Fitting a minibinder to the loops of a hydrogenase subunit

A protein surface made largely of loops poses a mixed chemical problem. Exposed backbone groups need hydrogen-bond partners to replace the water they lose, while the nonpolar side chains between them need to be covered. The site considered here, on the delta subunit of coenzyme F420-reducing hydrogenase from Methanobacteriales, has both, with acidic residues alongside.

Target sequence: MPYDAEILVVGCGNILFKDDGFGPEVINALEDYFKDKEMPNDTMFIDAGTGATHFIFTLPHESWKKLIVVDVVEFDAEPGTLKIFSPYDMPRGAYENVHSWPVEEPLHDLAKDIEVVIVGCKPKEISAPNVEMGLSEPVKNAIPEAIEMILKEIGV

Starting binder, a 63-residue minibinder: MTDEEIEEFMKEVAKEVFGKELSDLTEEEFKAVKRQIKVDSKIYDPEELKKLLIQYFYAFFNR

The predicted pose of the binder on its target:
Amino acid sequence: MPYDAEILVVGCGNILFKDDGFGPEVINALEDYFKDKEMPNDTMFIDAGTGATHFIFTLPHESWKKLIVVDVVEFDAEPGTLKIFSPYDMPRGAYENVHSWPVEEPLHDLAKDIEVVIVGCKPKEISAPNVEMGLSEPVKNAIPEAIEMILKEIGV
Amino acid sequence: MTDEEIEEFMKEVAKEVFGKELSDLTEEEFKAVKRQIKVDSKIYDPEELKKLLIQYFYAFFNR
């Protein structure tokens, strides 16, 4: 079992495509947060890039109790706005334009067996296919609150 | 792939495709591309990985 934990926190996206790097950057910040602290029991932080559907959401999940997906989500809000979604209340097509793979159906399937939440951030700009390093200011400024939301979801 | 293998792969592509050296990137550009290619190497086969690296380098070597 490649991810043998009870709680998985999975950051999705590409750091070279501006706000598409939100998920991975939050994972990086969480790892830094826990560098000098006791890690929560049976929790993994994963930078999945854009391969979460191919690589993670189709894996055997016998040990998993909760999946926390960290990603940008297109919804009607100001850039940098954070919201927790379930797979069942996602805006239609929310994932279609952010990553090259549809993720809605795999998340719906996982949600039948385990708790699944999406910590979503409204992006200002996703530069794909053009490379542009760095999060926009509103998305970058959302990271501290995103960490607090994720810590609450983990039960820390 | 190890960090050394990733750096050799990046060096090879920079030279073969762009006629550039890795030192032609800023420290931030080098670290970001390396980080992303390391993640991508877990997902994509070598042919796709090379296409991604070319896409990333194109932005920095043609700026």

All structures here are computed, and every effect on binding is inferred from those models rather than measured.

At the start, the binder's second helix lays R35 against the target's acidic E25 and D47, Q36 against the target loop at N14 to L16, and I43 against target G51. Just past that helix, binder Y44 hydrogen-bonds to target T50. From the binder's third helix, Y56 meets target N14 and L16, while A59 and F60 cover target V131. Each trial alters the reference, meaning the best design so far, and only an improvement replaces it. All substitutions are in the binder.

Trial 1. In predicted binding, is A59S an improvement or a regression over the reference?

Result: Neither; it performs on par. Alanine and serine both rest against target V131 from the third helix. The added hydroxyl finds no hydrogen-bond partner on the target, and A59 stays.

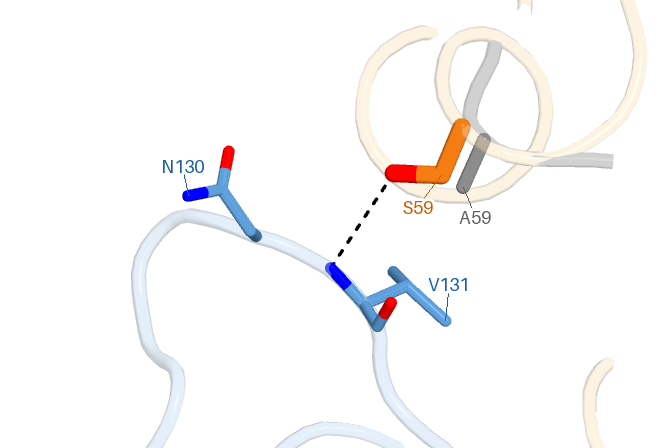
A59S near target N130 and V131, with the old side chain gray, the new one orange and target residues blue. These views use one predicted model apiece and draw its polar contacts as dashes; the discussion ignores those that don't recur across predictions.

Trial 2. How should D40E/I43S rank against the reference in modelled binding?

Result: Below the reference. Both positions lie in the second helix, where D40 has no lasting contact with the target and I43 touches target G51. The variant cannot be placed reliably on the target, so there are no new contacts to interpret, and neither substitution can be blamed alone.

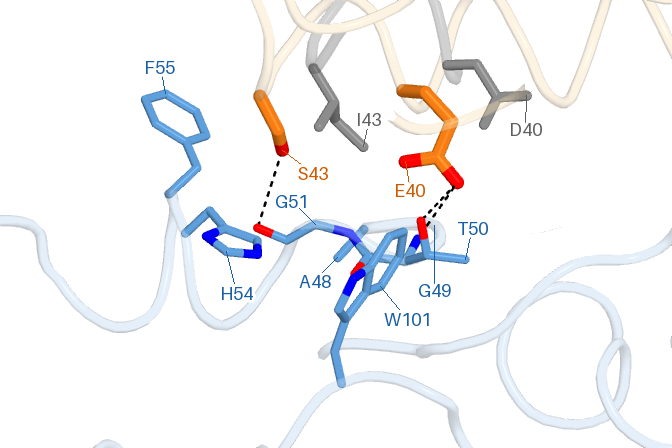
D40E/I43S with target A48 to G51, H54, F55 and W101.

Trial 3. Is E28W/A59Q predicted to make the binder stickier?

Result: No, far less sticky. In the reference, E28 on the second helix grazes target M133 and A59 sits against target V131. Both replacements are larger, and the modelled complex becomes uncertain. Crowding is possible, but this pair does not reveal which position is responsible.

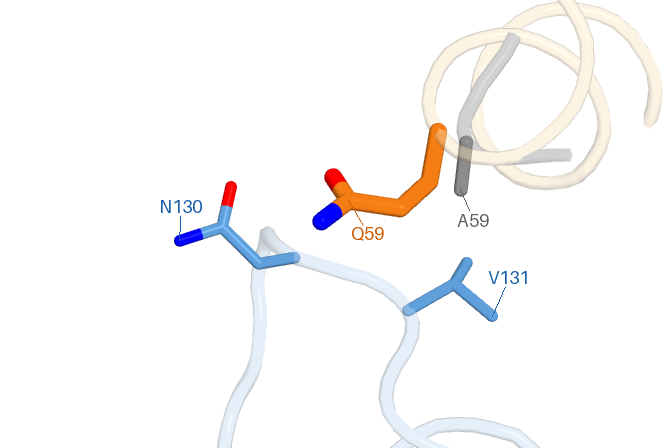
A59Q beside target N130 and V131.

Trial 4. If I43S/Q55M were the only difference from the reference, would predicted binding remain the same?

Result: No, it would increase, and this variant becomes the reference. S43 keeps the contact with target G51 and adds target F55. In the third helix, M55 trades glutamine's hydrogen bond to the target's P129 backbone for contact with target F17, a natural partner for a flexible nonpolar chain.

Elsewhere, binder V39 reaches target A48, and binder D40 now hydrogen-bonds to the backbone and side chain of target T50. Binder E29 leaves target M133, and binder R35 loses its links to target P24 and D47. The interface seems to resettle, and the credit belongs to the pair.

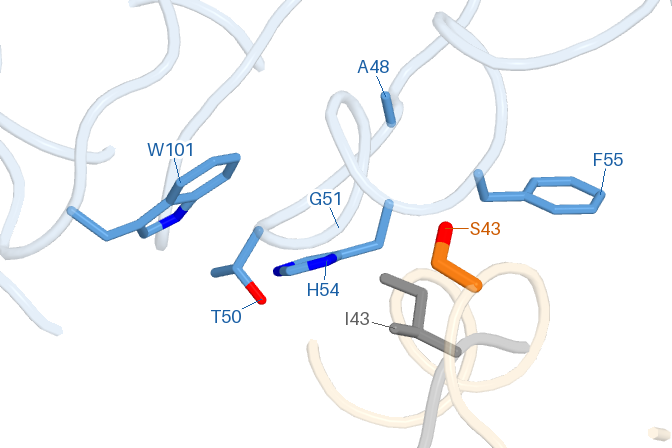
I43S among target A48, T50, G51, H54, F55 and W101.

Trial 5. Does E27P count as an improvement or a regression in computed binding?

Result: Neither; the two are on par. Position 27 makes no steady contact with the target as either residue. Proline often disrupts helices, but is probably tolerated this near the start of the second one. E27 stays.

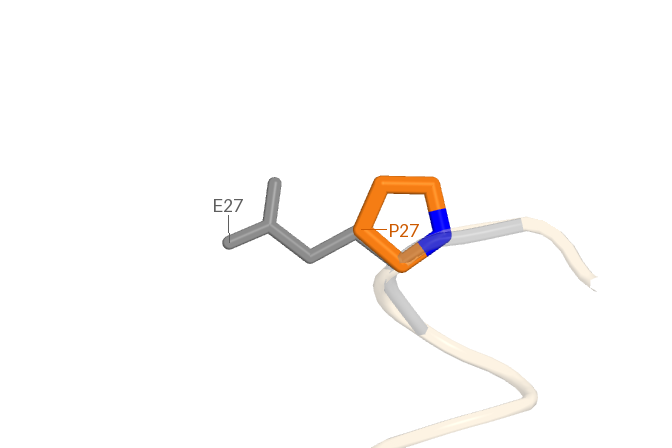
E27P, with no target residue close enough to be drawn.

Trial 6. Where should K42V rank against the reference in predicted binding?

Result: Level with the reference. K42, late in the second helix, only brushes target Y3 and F55. Valine makes firmer nonpolar contact with that F55, but binder V39 loses target A48. The changes may offset each other, and K42 stays.

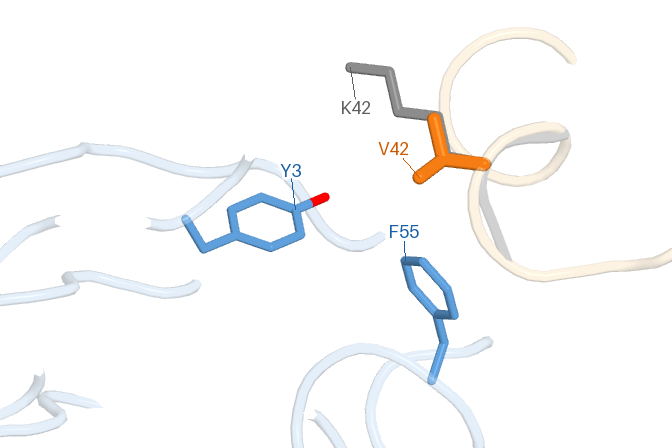
K42V beside target Y3 and F55.

Trial 7. Is Y44F expected to make the binder stickier?

Result: No, less sticky. The ring of this loop residue still lies against target T50, G51 and H54, but without the hydroxyl its hydrogen bonds to the T50 backbone and side chain disappear. Binder V39 and D40 also lose packing contacts, while binder S43 gains a bond to the target's G51 backbone. The hydroxyl appears to supply a polar attachment that the ring alone cannot.

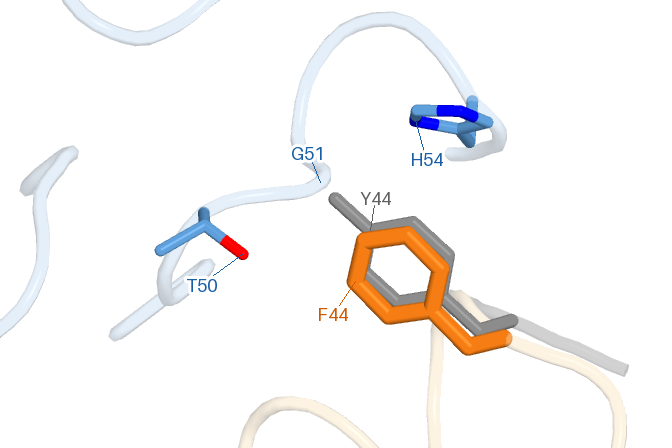
Y44F against target T50, G51 and H54.

Trial 8. With Q36N as the only difference, would modelled binding remain the same?

Result: No, it would fall sharply. From the second helix, Q36 nestles against target N14, I15 and L16 and hydrogen-bonds to the I15 backbone. The variant has no dependable docked arrangement. Asparagine offers the same amide on a chain one carbon shorter, so reach is the likely problem.

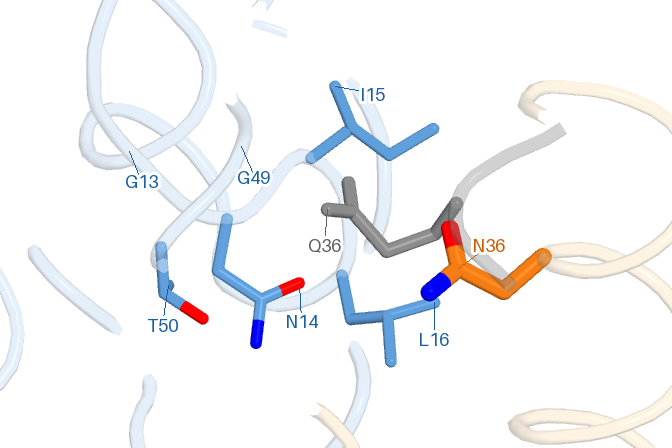
Q36N with target G13 to L16, G49 and T50.

Trial 9. In predicted binding, is D40E an improvement or a regression?

Result: An improvement, and the new reference. Glutamate keeps aspartate's hydrogen bonds to the backbone and side chain of target T50 and adds contact with target G49. The extra carbon plausibly seats the carboxylate more comfortably along this loop.

This design differs from the unsuccessful variant of trial 2 only by Q55M. Methionine therefore helps in this background, and a substitution that disappoints in one combination can be useful in another.

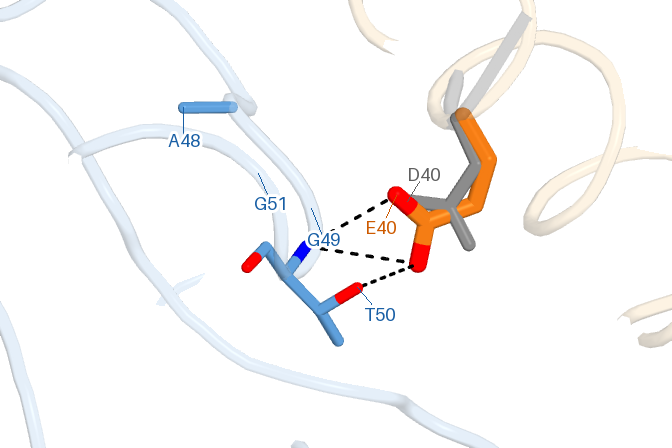
D40E along target A48, G49, T50 and G51.

Trial 10. How should E40T rank against the reference in computed binding?

Result: Far below it. The hold of E40 on target G49 and T50 gives way to a complex that cannot be modelled with confidence. Threonine can hydrogen-bond, but it is short, branched and uncharged, and probably cannot stand in for the carboxylate.

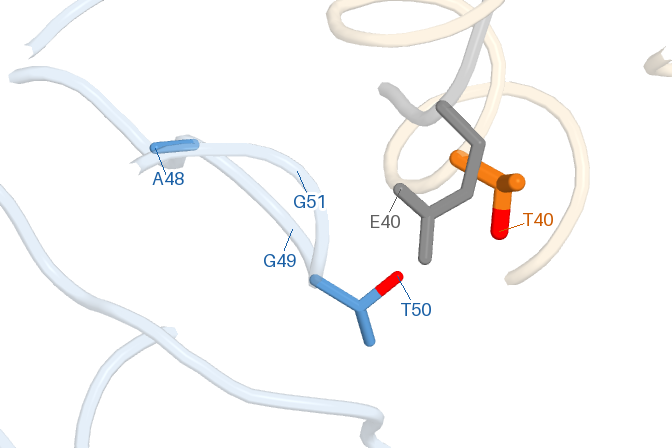
E40T near target A48 to G51, with the variant laid onto the earlier design's pose.

Trial 11. Is V39A predicted to make the binder stickier?

Result: Yes, stickier, and A39 joins the reference. Valine touches target D47 and A48, whereas alanine touches only D47. Binder K42 and S43 gain hydrogen bonds to the target backbone at D47 and G51 respectively, although binder Y44 loses its bond to the T50 backbone. A smaller side chain may let the second helix settle closer, and alanine also suits a helix better than valine does.

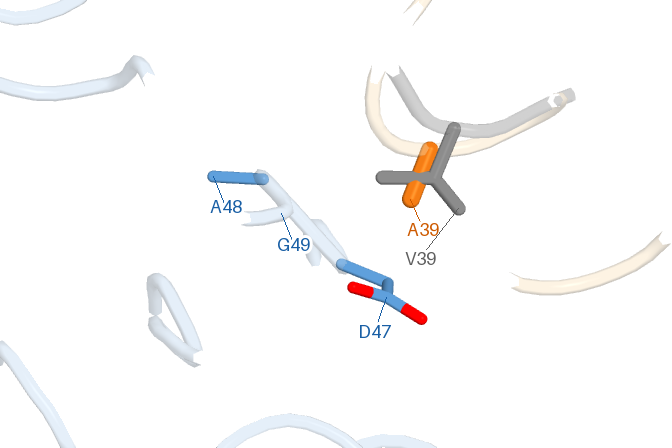
V39A facing target D47, A48 and G49.

Trial 12. If E40P were the only difference, would predicted binding hold steady?

Result: No, it would drop steeply. No trustworthy placement on the target emerges. Proline removes the carboxylate that bonds to target T50, and well inside the second helix it may distort the binder's backbone too.

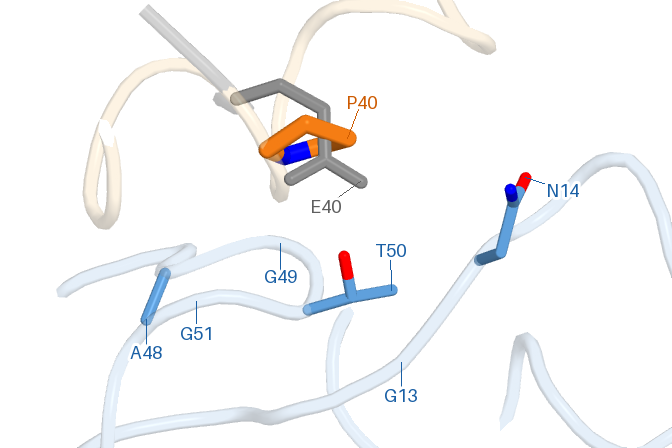
E40P near target G13, N14 and A48 to G51, with the variant laid onto the earlier design's pose.

Trial 13. Is E40Q an improvement or a regression in modelled binding?

Result: A large regression. Glutamine loses the contacts with target G49 and T50 and touches target A48 instead, as the binder shifts position. New contacts form, including binder Q36 with target D47 and binder S43 with target Y3, but binder V33 leaves target L16 and binder R35 leaves target I15 and P24.

Glutamine nearly matches glutamate in size, so length alone is not enough. The charged carboxylate, able to accept hydrogen bonds at either oxygen, seems to be what the T50 loop favors.

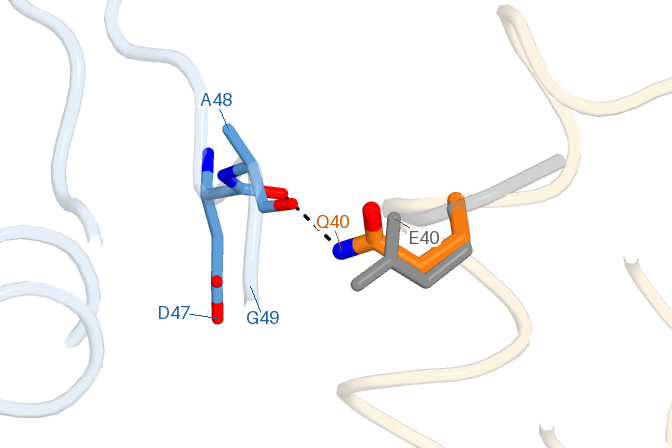
E40Q near target D47, A48 and G49, with the old binder laid onto the new pose.

Trial 14. Where should A59Y rank against the reference in predicted binding?

Result: Level with it. Tyrosine lies against target V131 as alanine does, while binder V33 loses touch with target L16. A59 stays. Since both serine and tyrosine fit here, bulk at position 59 is an unlikely explanation for trial 3.

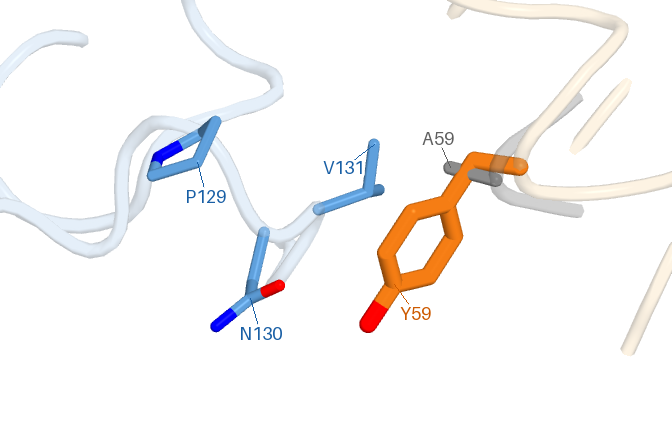
A59Y beside target P129, N130 and V131.

Trial 15. Is E40Y expected to make the binder stickier?

Result: No, much less sticky. The model no longer settles on a convincing complex. A bulky neutral ring is presumably a poor match for the place where glutamate meets target G49 and T50. Like threonine, proline and glutamine, it lacks the carboxylate.

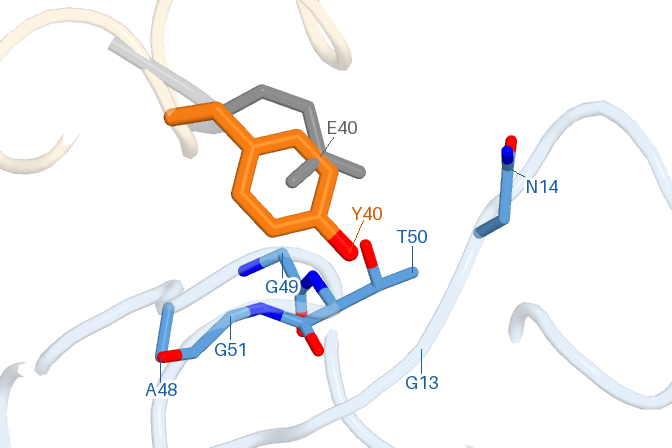
E40Y near target G13, N14 and A48 to G51, with the variant laid onto the earlier design's pose.

Trial 16. With E28Y/R35K as the only difference, would computed binding remain the same?

Result: No, it would decrease greatly. In the reference, binder E28 rests on target M133. Binder R35 contacts target I15 and N28, hydrogen-bonds to the P24 backbone and forms a salt bridge with E25. The variant's position on the target is unresolved. Lysine keeps the charge but lacks arginine's broad hydrogen-bonding head, though the tyrosine could equally be responsible.

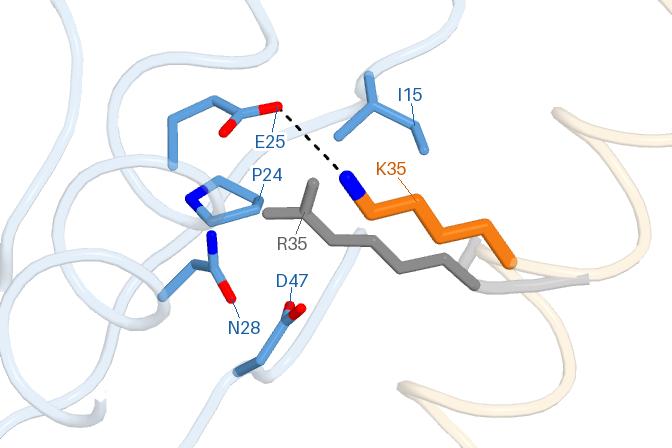
R35K among target I15, P24, E25, N28 and D47.

Trial 17. In predicted binding, is A32L an improvement or a regression?

Result: A large regression. A32, in the second helix, lightly touches target I15, L16 and M133. Leucine would match their nonpolar character, yet it yields no reliable complex. The gap probably has room for little more than a methyl group.

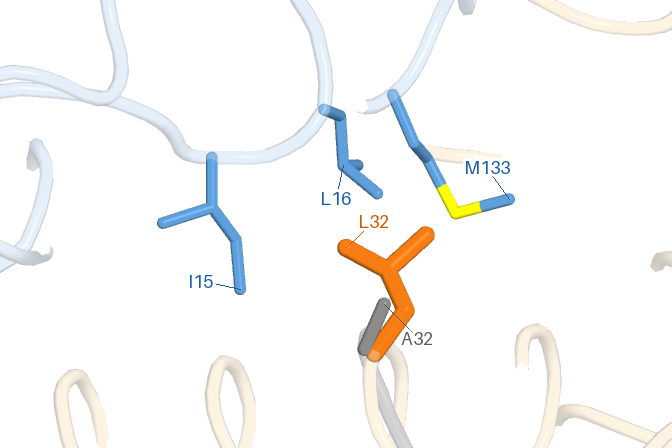
A32L facing target I15, L16 and M133.

Trial 18. How should E28I rank against the reference in modelled binding?

Result: Far below it. E28 lies against target M133, and with isoleucine the docking becomes uncertain. That contact does not explain why a nonpolar residue fares so poorly beside methionine. Still, changing position 28 is enough by itself to cause a large loss, so the replacements there may have contributed in trials 3 and 16.

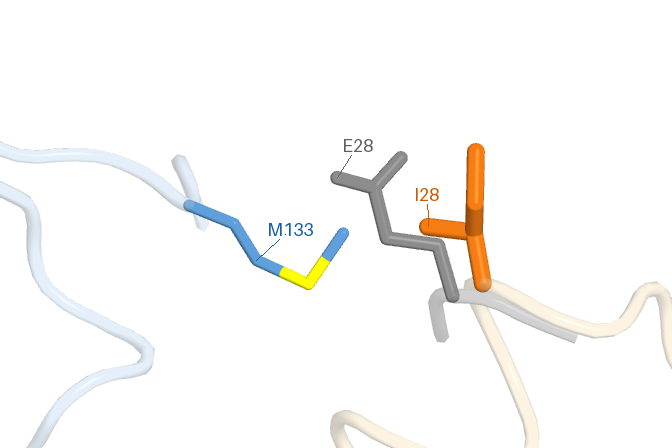
E28I beside target M133, with the variant laid onto the earlier design's pose.

Trial 19. Is F60L predicted to make the binder stickier?

Result: Yes, stickier, and L60 is kept. Leucine covers target V131 as phenylalanine does, while binder M55 regains contact with target F17 and binder Y56 reaches it too. The smaller nonpolar side chain may allow the third helix to fit more closely.

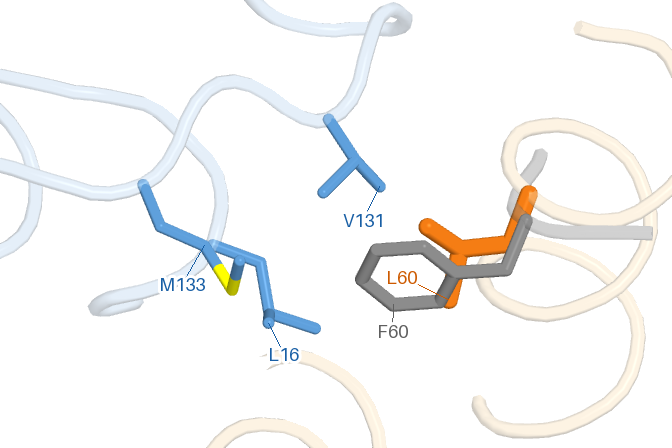
F60L near target L16, V131 and M133.

This last variant is the best design overall. It carries V39A/D40E/I43S/Q55M/F60L, has a confidently modelled interface, and is predicted to bind far better than the starting design.

Final sequence: MTDEEIEEFMKEVAKEVFGKELSDLTEEEFKAVKRQIKAESKSYDPEELKKLLIMYFYALFNR

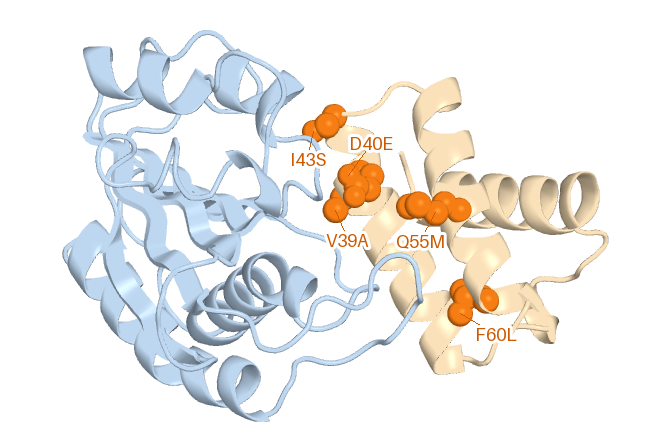
The final complex, with the target pale blue, the binder pale orange and the side chains that differ from the start shown as orange spheres.

On this target, the predictions favor precise polar contacts with the loops. Binder position 40 needs a carboxylate directed at target T50, preferably glutamate, supported by the hydroxyl of binder Y44. Position 36 needs the reach of glutamine to meet the target backbone at G13 and I15. Binder R35 pairs with target E25 and is worth retaining, although it is never changed alone.

Around these residues, the models prefer small side chains: alanine at binder positions 32 and 39, with serine at 43 as part of the favored combination. On the third helix, they favor nonpolar cover from binder M55 and Y56 over target F17 and from binder L60 over target V131. Binder positions 27, 42 and 59 tolerate the single substitutions tried, without gain. The changes to avoid are neutral residues at 40, a shorter amide at 36, loss of the hydroxyl at 44, added bulk at 32, and large hydrophobic replacements for E28.